# Side-chain replacements in a minibinder against a CooT family nickel-binding protein

The target was a bacterial nickel-binding protein of the CooT family. The site comprised strands bearing both hydrophobic and polar residues, together with neighbouring loops and the two ends of the chain. An 82-residue minibinder faced this surface with its first two helices.

Target sequence: MCQLRAVIEKDGKQETVMESVTALEVVDDGVVLSTFFEDPKRIAGVAIQRIDFLGGAVVLKGSTDNQGEQ

Starting binder sequence: SREAYMRQAEILREALESLKRFAKDNDSEEDILWNIGVAYWILTSMKRVFEKSPDGKEAAEKIQELLRELFELVGEVLRRFQ

Backbone model:
């Protein structure tokens, strides 16, 4: 079974926030991550920086230039 | 900003290209379709967010193009493994 790991990047460091992402929903101020055995986890103030399906990772980063700002 | 929305669409373009390579390099129909499902959810939800803003409409159209390519990939995968 494919495992897509979600990590958050801050100051050049990566911290894993979910090991096996089954769904990722983009919302107005961040993302909602789902996995098999836990309640969905909402992470505010981030945007997707990169998705690498070959390496199996989604990298999230704080967004001061959020796509929803006017 | 419009530029911020377009940067996000480019990130999704790059993601889709990595998915196409994953699909080409992987022999598991189930693993490939699984990752396509993840991509579908990301693309549709991001498009929905971007459509709410006038500045995001062009980027949302780019995401729609990516969705069409994703559905083409689904067809290729299903034909490969029949």

Nothing was measured in a laboratory: all structures were predicted, and each effect was judged from the computed interface. Every round modified the best design so far, termed the reference, and was compared with it. Replacements always refer to the binder.

## Round 1: A15G

A15G brought a large loss in predicted complex formation. In helix 1, A15 had rested against target I51, and with glycine the binder could no longer be placed reliably. Glycine lacks a methyl group and favours helices less than alanine, either of which may have mattered in this sequence context. The starting design remained the reference.

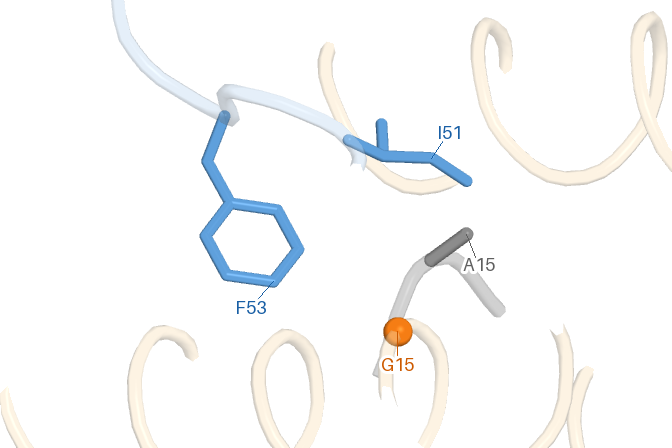
A15G beside target I51 and F53, with the old side chain in gray, the new residue in orange and target residues in blue. Each close-up shows one of several predicted models, with close polar atoms joined by dashes; a bond that most other predictions lack is treated as absent in the text.

## Round 2: Q8L and K52H

Under Q8L and K52H, the predicted affinity fell steeply. Q8 in helix 1 had formed a hydrogen bond to the backbone of target I48, and K52 in helix 2 a salt bridge with target D28. Leucine has no polar side-chain group and histidine is mostly uncharged, so both interactions were probably compromised. The variant had no dependable pose and was discarded, with neither replacement singled out as the cause.

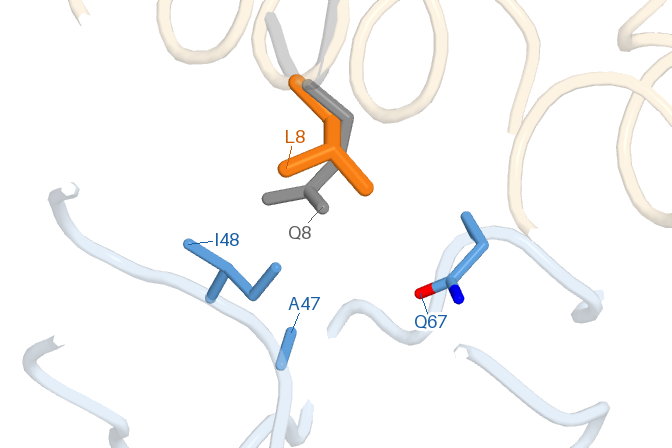
Q8L with target A47, I48 and Q67, the variant superimposed on the earlier design's pose.

## Round 3: W41T

W41T left the modelled hold on the target tighter. The tryptophan in helix 2 had lain across target A23, L24 and E25, whereas threonine kept the A23 contact and formed a hydrogen bond to the backbone of L24. Binder W34 gained a hydrogen bond to the backbone of target V21, and binder V38 reached target L4 and V21, although binder I11 and N35 lost contact with target I48 and C2, respectively.

A small hydroxyl-bearing residue plausibly suited this strand because it could pair with the backbone and let the helix settle closer. The variant became the reference.

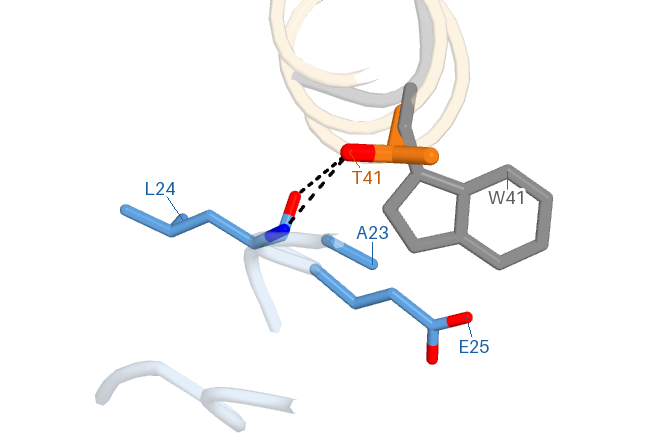
W41T alongside target A23, L24 and E25.

## Round 4: A15G

When A15G was introduced alongside T41, the computed verdict for binding was severe impairment. Alanine had again packed against target I51, and the glycine variant again lacked a well-defined placement. The new hydrogen bond from helix 2 apparently could not offset the change in helix 1, and the reference kept A15.

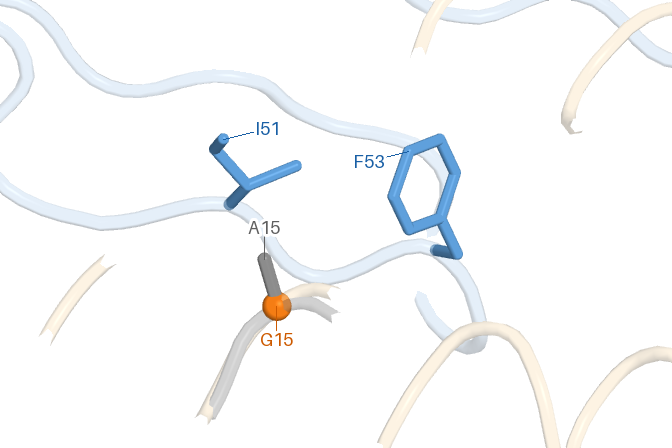
A15G near target I51 and F53, the variant overlaid on the earlier design's pose.

## Round 5: Q8L and M46F

The consequence of Q8L with M46F was a large loss in predicted complex formation. Q8 had bonded to the backbone of target I48, while M46 in helix 2 had contacted target V26. No reliable complex emerged, and the pair was dropped. Leucine could not supply that bond, and a rigid ring may have fitted less well than flexible methionine, but their contributions could not be separated.

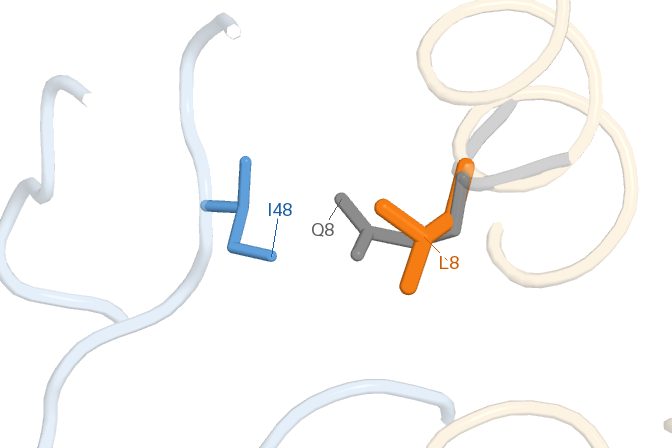
Q8L next to target I48, the variant placed in the earlier design's pose.

## Round 6: V38Y and V49N

With V38Y and V49N, the expected affinity moved sharply downward. Both valines lay in helix 2, V38 against target L4, V21 and T22, and V49 against target V26 and V27. The variant's position on the target was uncertain. Tyrosine may have crowded the first patch, or polar asparagine may have matched the second poorly. Neither was retained.

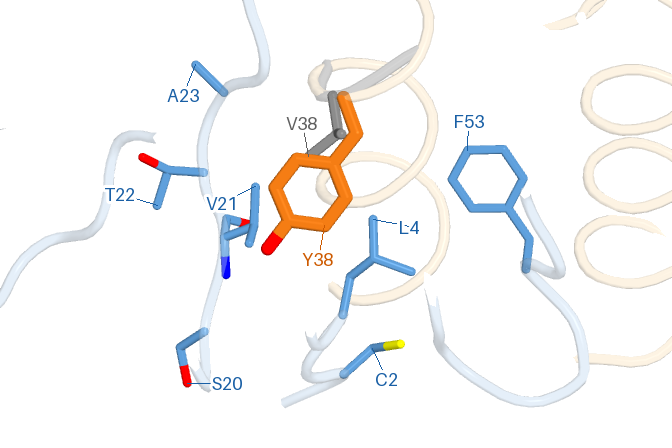
V38Y among target C2, L4, V21, T22 and F53, the variant superimposed on the earlier design's pose.

## Round 7: D25E

D25E left the predicted hold about as it was. D25 in helix 1 had no persistent target contact, and the longer glutamate only grazed target L54, while binder F22 lost its contact with target C2. Keeping the same charge at the margin of the interface appeared to matter little, and the reference was unchanged.

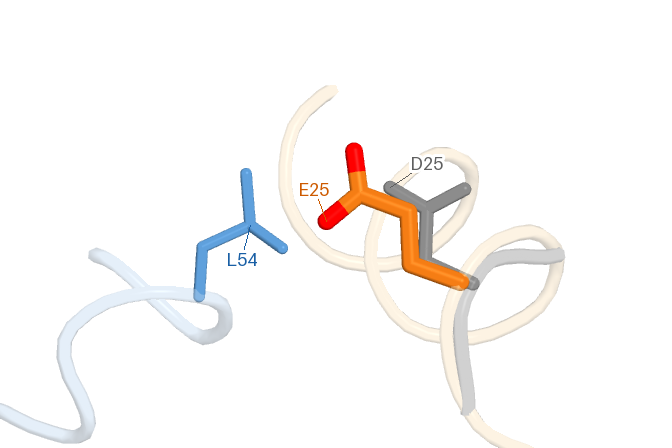
D25E in the vicinity of target L54.

## Round 8: L12A

For L12A, the computed verdict on binding was improvement. L12 in helix 1 had only brushed target I51, and alanine made no lasting contact, but neighbouring binder I11 regained its packing against target I48. The benefit may therefore have been indirect, with a smaller, helix-favouring residue allowing helix 1 to sit better on the strand. L12A was carried forward with W41T.

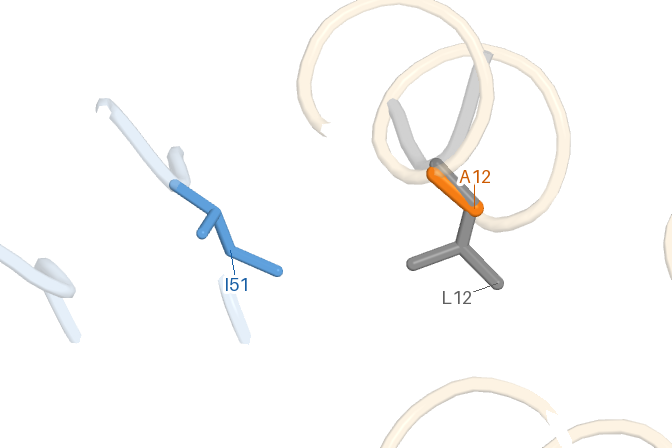
L12A shown with target I51.

## Round 9: S1T

S1T produced a loss in predicted complex formation. In the reference, S1 in the binder's N-terminal loop shared a backbone-to-backbone hydrogen bond with target G68, whereas threonine packed against target Q70 instead. Its branched side chain may have shifted the terminus away from the geometry needed for that bond. Serine was kept.

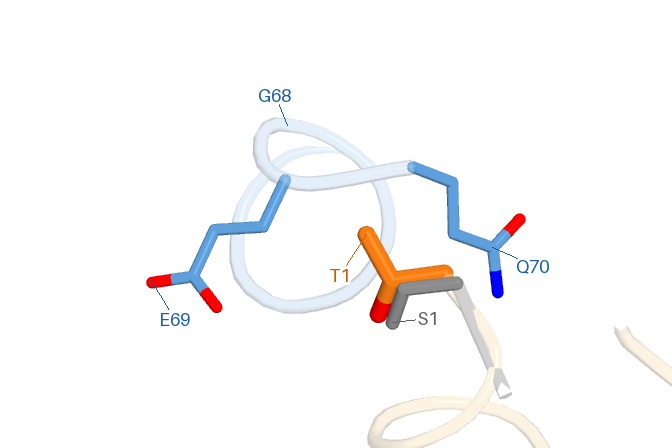
S1T beside target G68, E69 and Q70.

## Round 10: N35H

Under N35H, the predicted affinity scarcely moved. Histidine preserved the contact that N35 in helix 2 had made with target F53 and added one with target C2, while binder E30 reached target M1. The ring was apparently accommodated, but the extra contacts brought no evident advantage, and the replacement was not adopted.

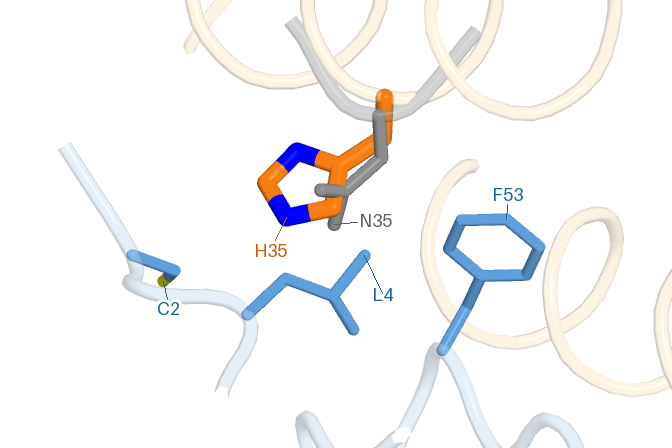
N35H with target C2, L4 and F53.

## Round 11: M46R

M46R left the modelled hold far looser than that of the reference. Methionine had packed against target V26, and the arginine variant found no convincing pose. Both side chains are long and flexible, so the likely difficulty was fitting a bulky, charged end group against a nonpolar partner. M46 was retained.

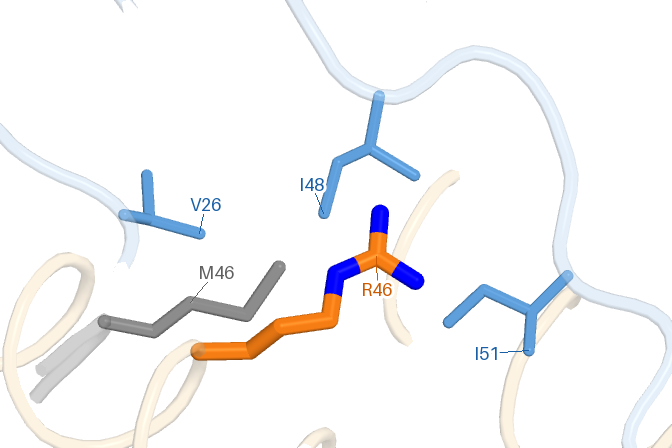
M46R near target V26, I48 and I51.

## Round 12: S1Y

Once S1Y was introduced, the prediction for binding was severe impairment. The backbone hydrogen bond with target G68 disappeared, and tyrosine established no stable contact in its place. As with threonine, the terminal pairing seemed to have been disturbed, although one lost bond did not fully explain so large an effect. The reference stood.

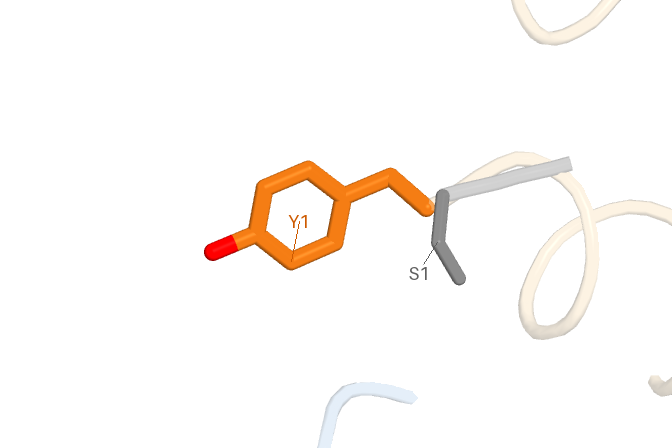
S1Y with the old binder laid onto the new pose and no target residue close enough to be drawn.

## Round 13: I11E

I11E caused a large loss in computed complex formation. I11 in helix 1 had lain against target I48 and Q49, and with glutamate no trustworthy arrangement was obtained. The replacement probably removed useful hydrophobic surface and introduced a carboxylate that would be costly to shield from water. It was rejected.

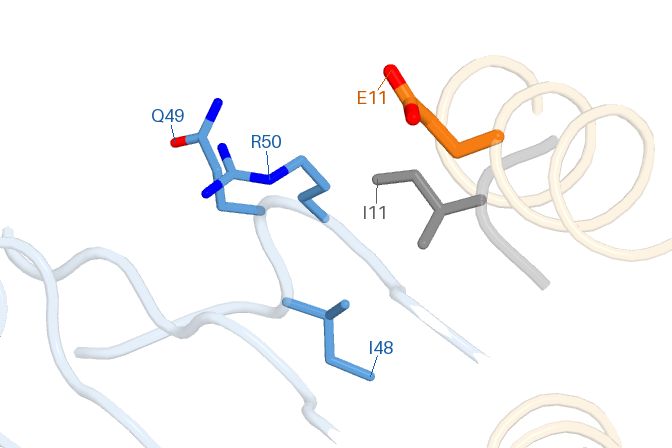
I11E alongside target I48, Q49 and R50.

## Round 14: S1H

With S1H, the expected affinity stayed about level. Histidine maintained the backbone hydrogen bond with target G68, although binder V38 lost contact with target L4. Tolerance of this ring suggested that preserving the backbone pairing mattered more at position 1 than side-chain size alone. The reference kept serine.

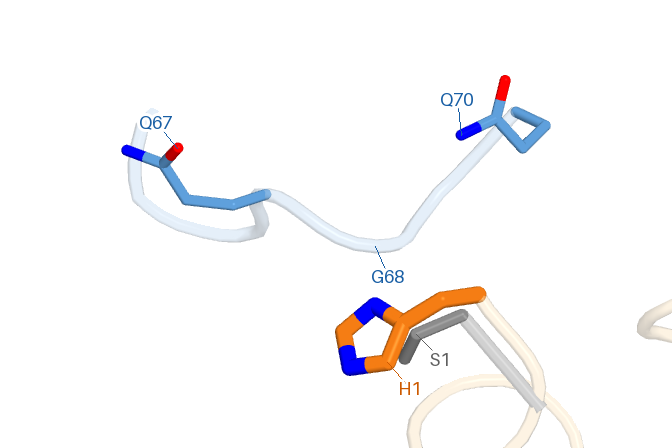
S1H next to target Q67, G68 and Q70.

## Round 15: A15K and R21Y

Together, A15K and R21Y made the predicted hold much looser. In helix 1, A15 had contacted target I51 and R21 had contacted target L54, but the variant could not be positioned with confidence. A long, charged lysine may have fitted badly where a methyl group had met a hydrophobic residue, though a contribution from tyrosine could not be excluded. Both were discarded.

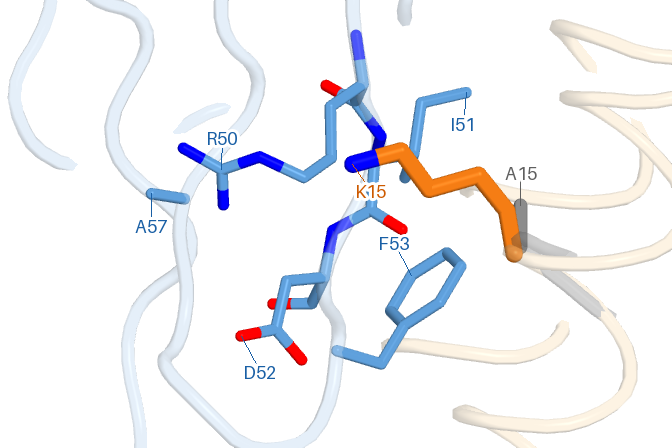
A15K among target R50, I51, D52 and F53, the variant overlaid on the earlier design's pose.

## Round 16: S45N and M46W

For S45N with M46W, the computed verdict was greatly impaired binding. S45 in helix 2 had touched target E25 and V26 and bonded to the V26 backbone, while M46 had also packed against V26. Enlarging two adjacent residues may have pushed the helix off this strand, but the variant gave no reliable pose and neither replacement was tested alone. The reference was unchanged.

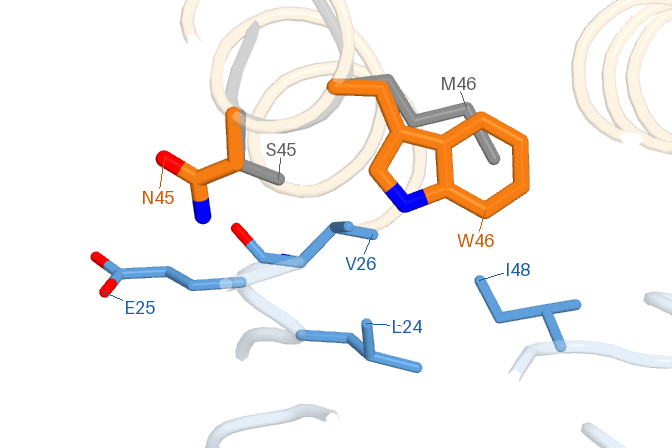
S45N and M46W with target L24, E25, V26 and I48, the variant placed in the earlier design's pose.

## Round 17: V49L

V49L made no appreciable difference to predicted complex formation. V49 had contacted target V26, V27 and Q67, and leucine kept the latter two while exchanging V26 for D28. Binder K52 lost its salt bridge with target D28, suggesting that this pairing was dispensable or offset by the new packing. The larger aliphatic residue was tolerated but not carried forward.

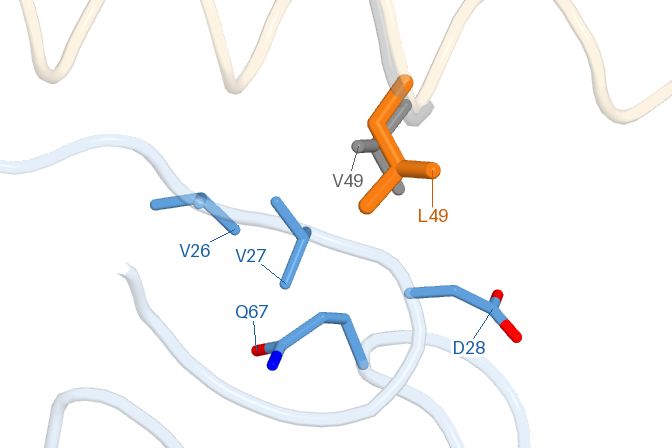
V49L beside target V26, V27, D28 and Q67.

## Round 18: A15G and W34M

Under A15G and W34M, the predicted affinity moved upward. Where A15 had packed against target I51, glycine only skimmed I51 and F53, but binder I11 gained contacts with target R50 and I51. In helix 2, methionine kept the tryptophan's contact with target F36, giving up the packing on target T22 and the hydrogen bond to the backbone of target V21.

A15G alone had twice been strongly unfavourable, both times with L12 and W34 present. With A12 and M34, glycine may have allowed helix 1 to approach more closely, or W34M may have supplied the gain, so neither replacement could be credited individually. Both entered the reference.

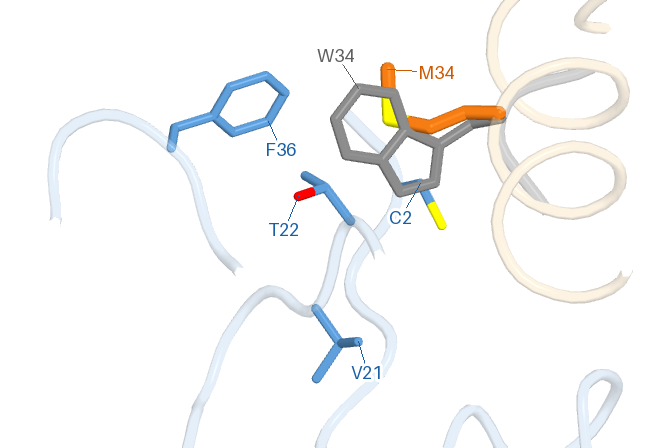
W34M with target C2, V21, T22 and F36.

## Round 19: S1E

S1E left the modelled hold far looser. Serine had paired with target G68 through its backbone and also bonded to the backbone of target Q70, whereas the glutamate variant had no dependable placement. Loss of the hydroxyl, or repulsion by target E69, may have disrupted the terminal pairing. The replacement was not kept.

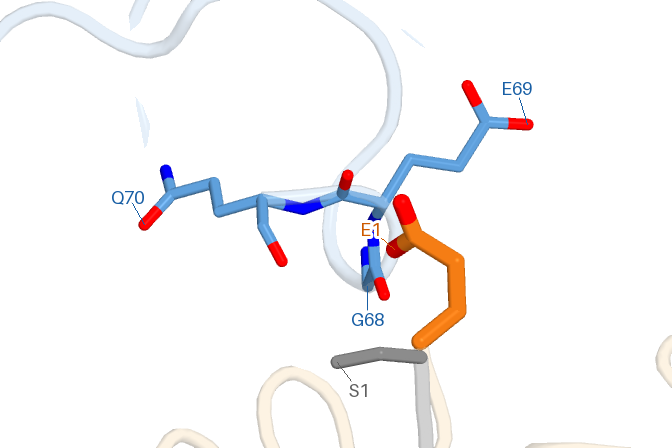
S1E near target G68, E69 and Q70, the variant superimposed on the earlier design's pose.

## The resulting design and the preferences of the target

The best design was that of round 18, which carried L12A, A15G, W34M and W41T. It ranked far above the starting design in predicted binding, and its interface was modelled with confidence.

Final binder sequence: SREAYMRQAEIAREGLESLKRFAKDNDSEEDILMNIGVAYTILTSMKRVFEKSPDGKEAAEKIQELLRELFELVGEVLRRFQ

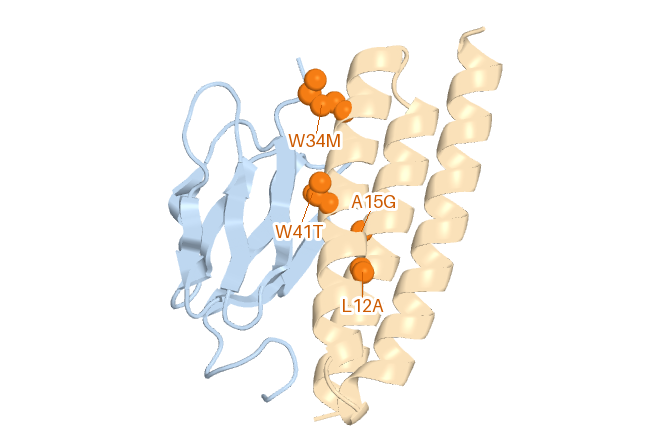
The whole final complex, with the target in pale blue, the binder in pale orange and the side chains that differ from the start as orange spheres.

The predictions favoured a hydrophobic face spanning both helices. Binder I11 covered target I48 to I51, while binder L19, F22, N35, V38 and A39 gathered around target F53. Binder I42 bridged target L24 and I51, and binder M46 and V49 met target V26. Nonpolar side chains appeared to suit positions 11, 38, 46 and 49, with valine or leucine acceptable at 49. L19, F22, A39 and I42 were never varied, so their importance was inferred from contacts alone.

The favoured polar residues mostly addressed the target's backbone: binder Q8 bonded to I48, S18 to F53, D31 to C2, T41 to L24 and S45 to V26. Of these, only threonine at 41 was supported by a single replacement. At position 1, serine and histidine both preserved the pairing with target G68. Smaller residues were preferred at 12 and 41, whereas glycine at 15 was favourable only in a design that also carried A12 and M34.

The predictions argued against glutamate at 11, arginine at 46, and threonine, tyrosine or glutamate at 1. Less certainly, because the evidence came from paired replacements, they also disfavoured leucine at 8, asparagine at 49, and added bulk at 15, 38, 45 and 46, where the helices lay against the target.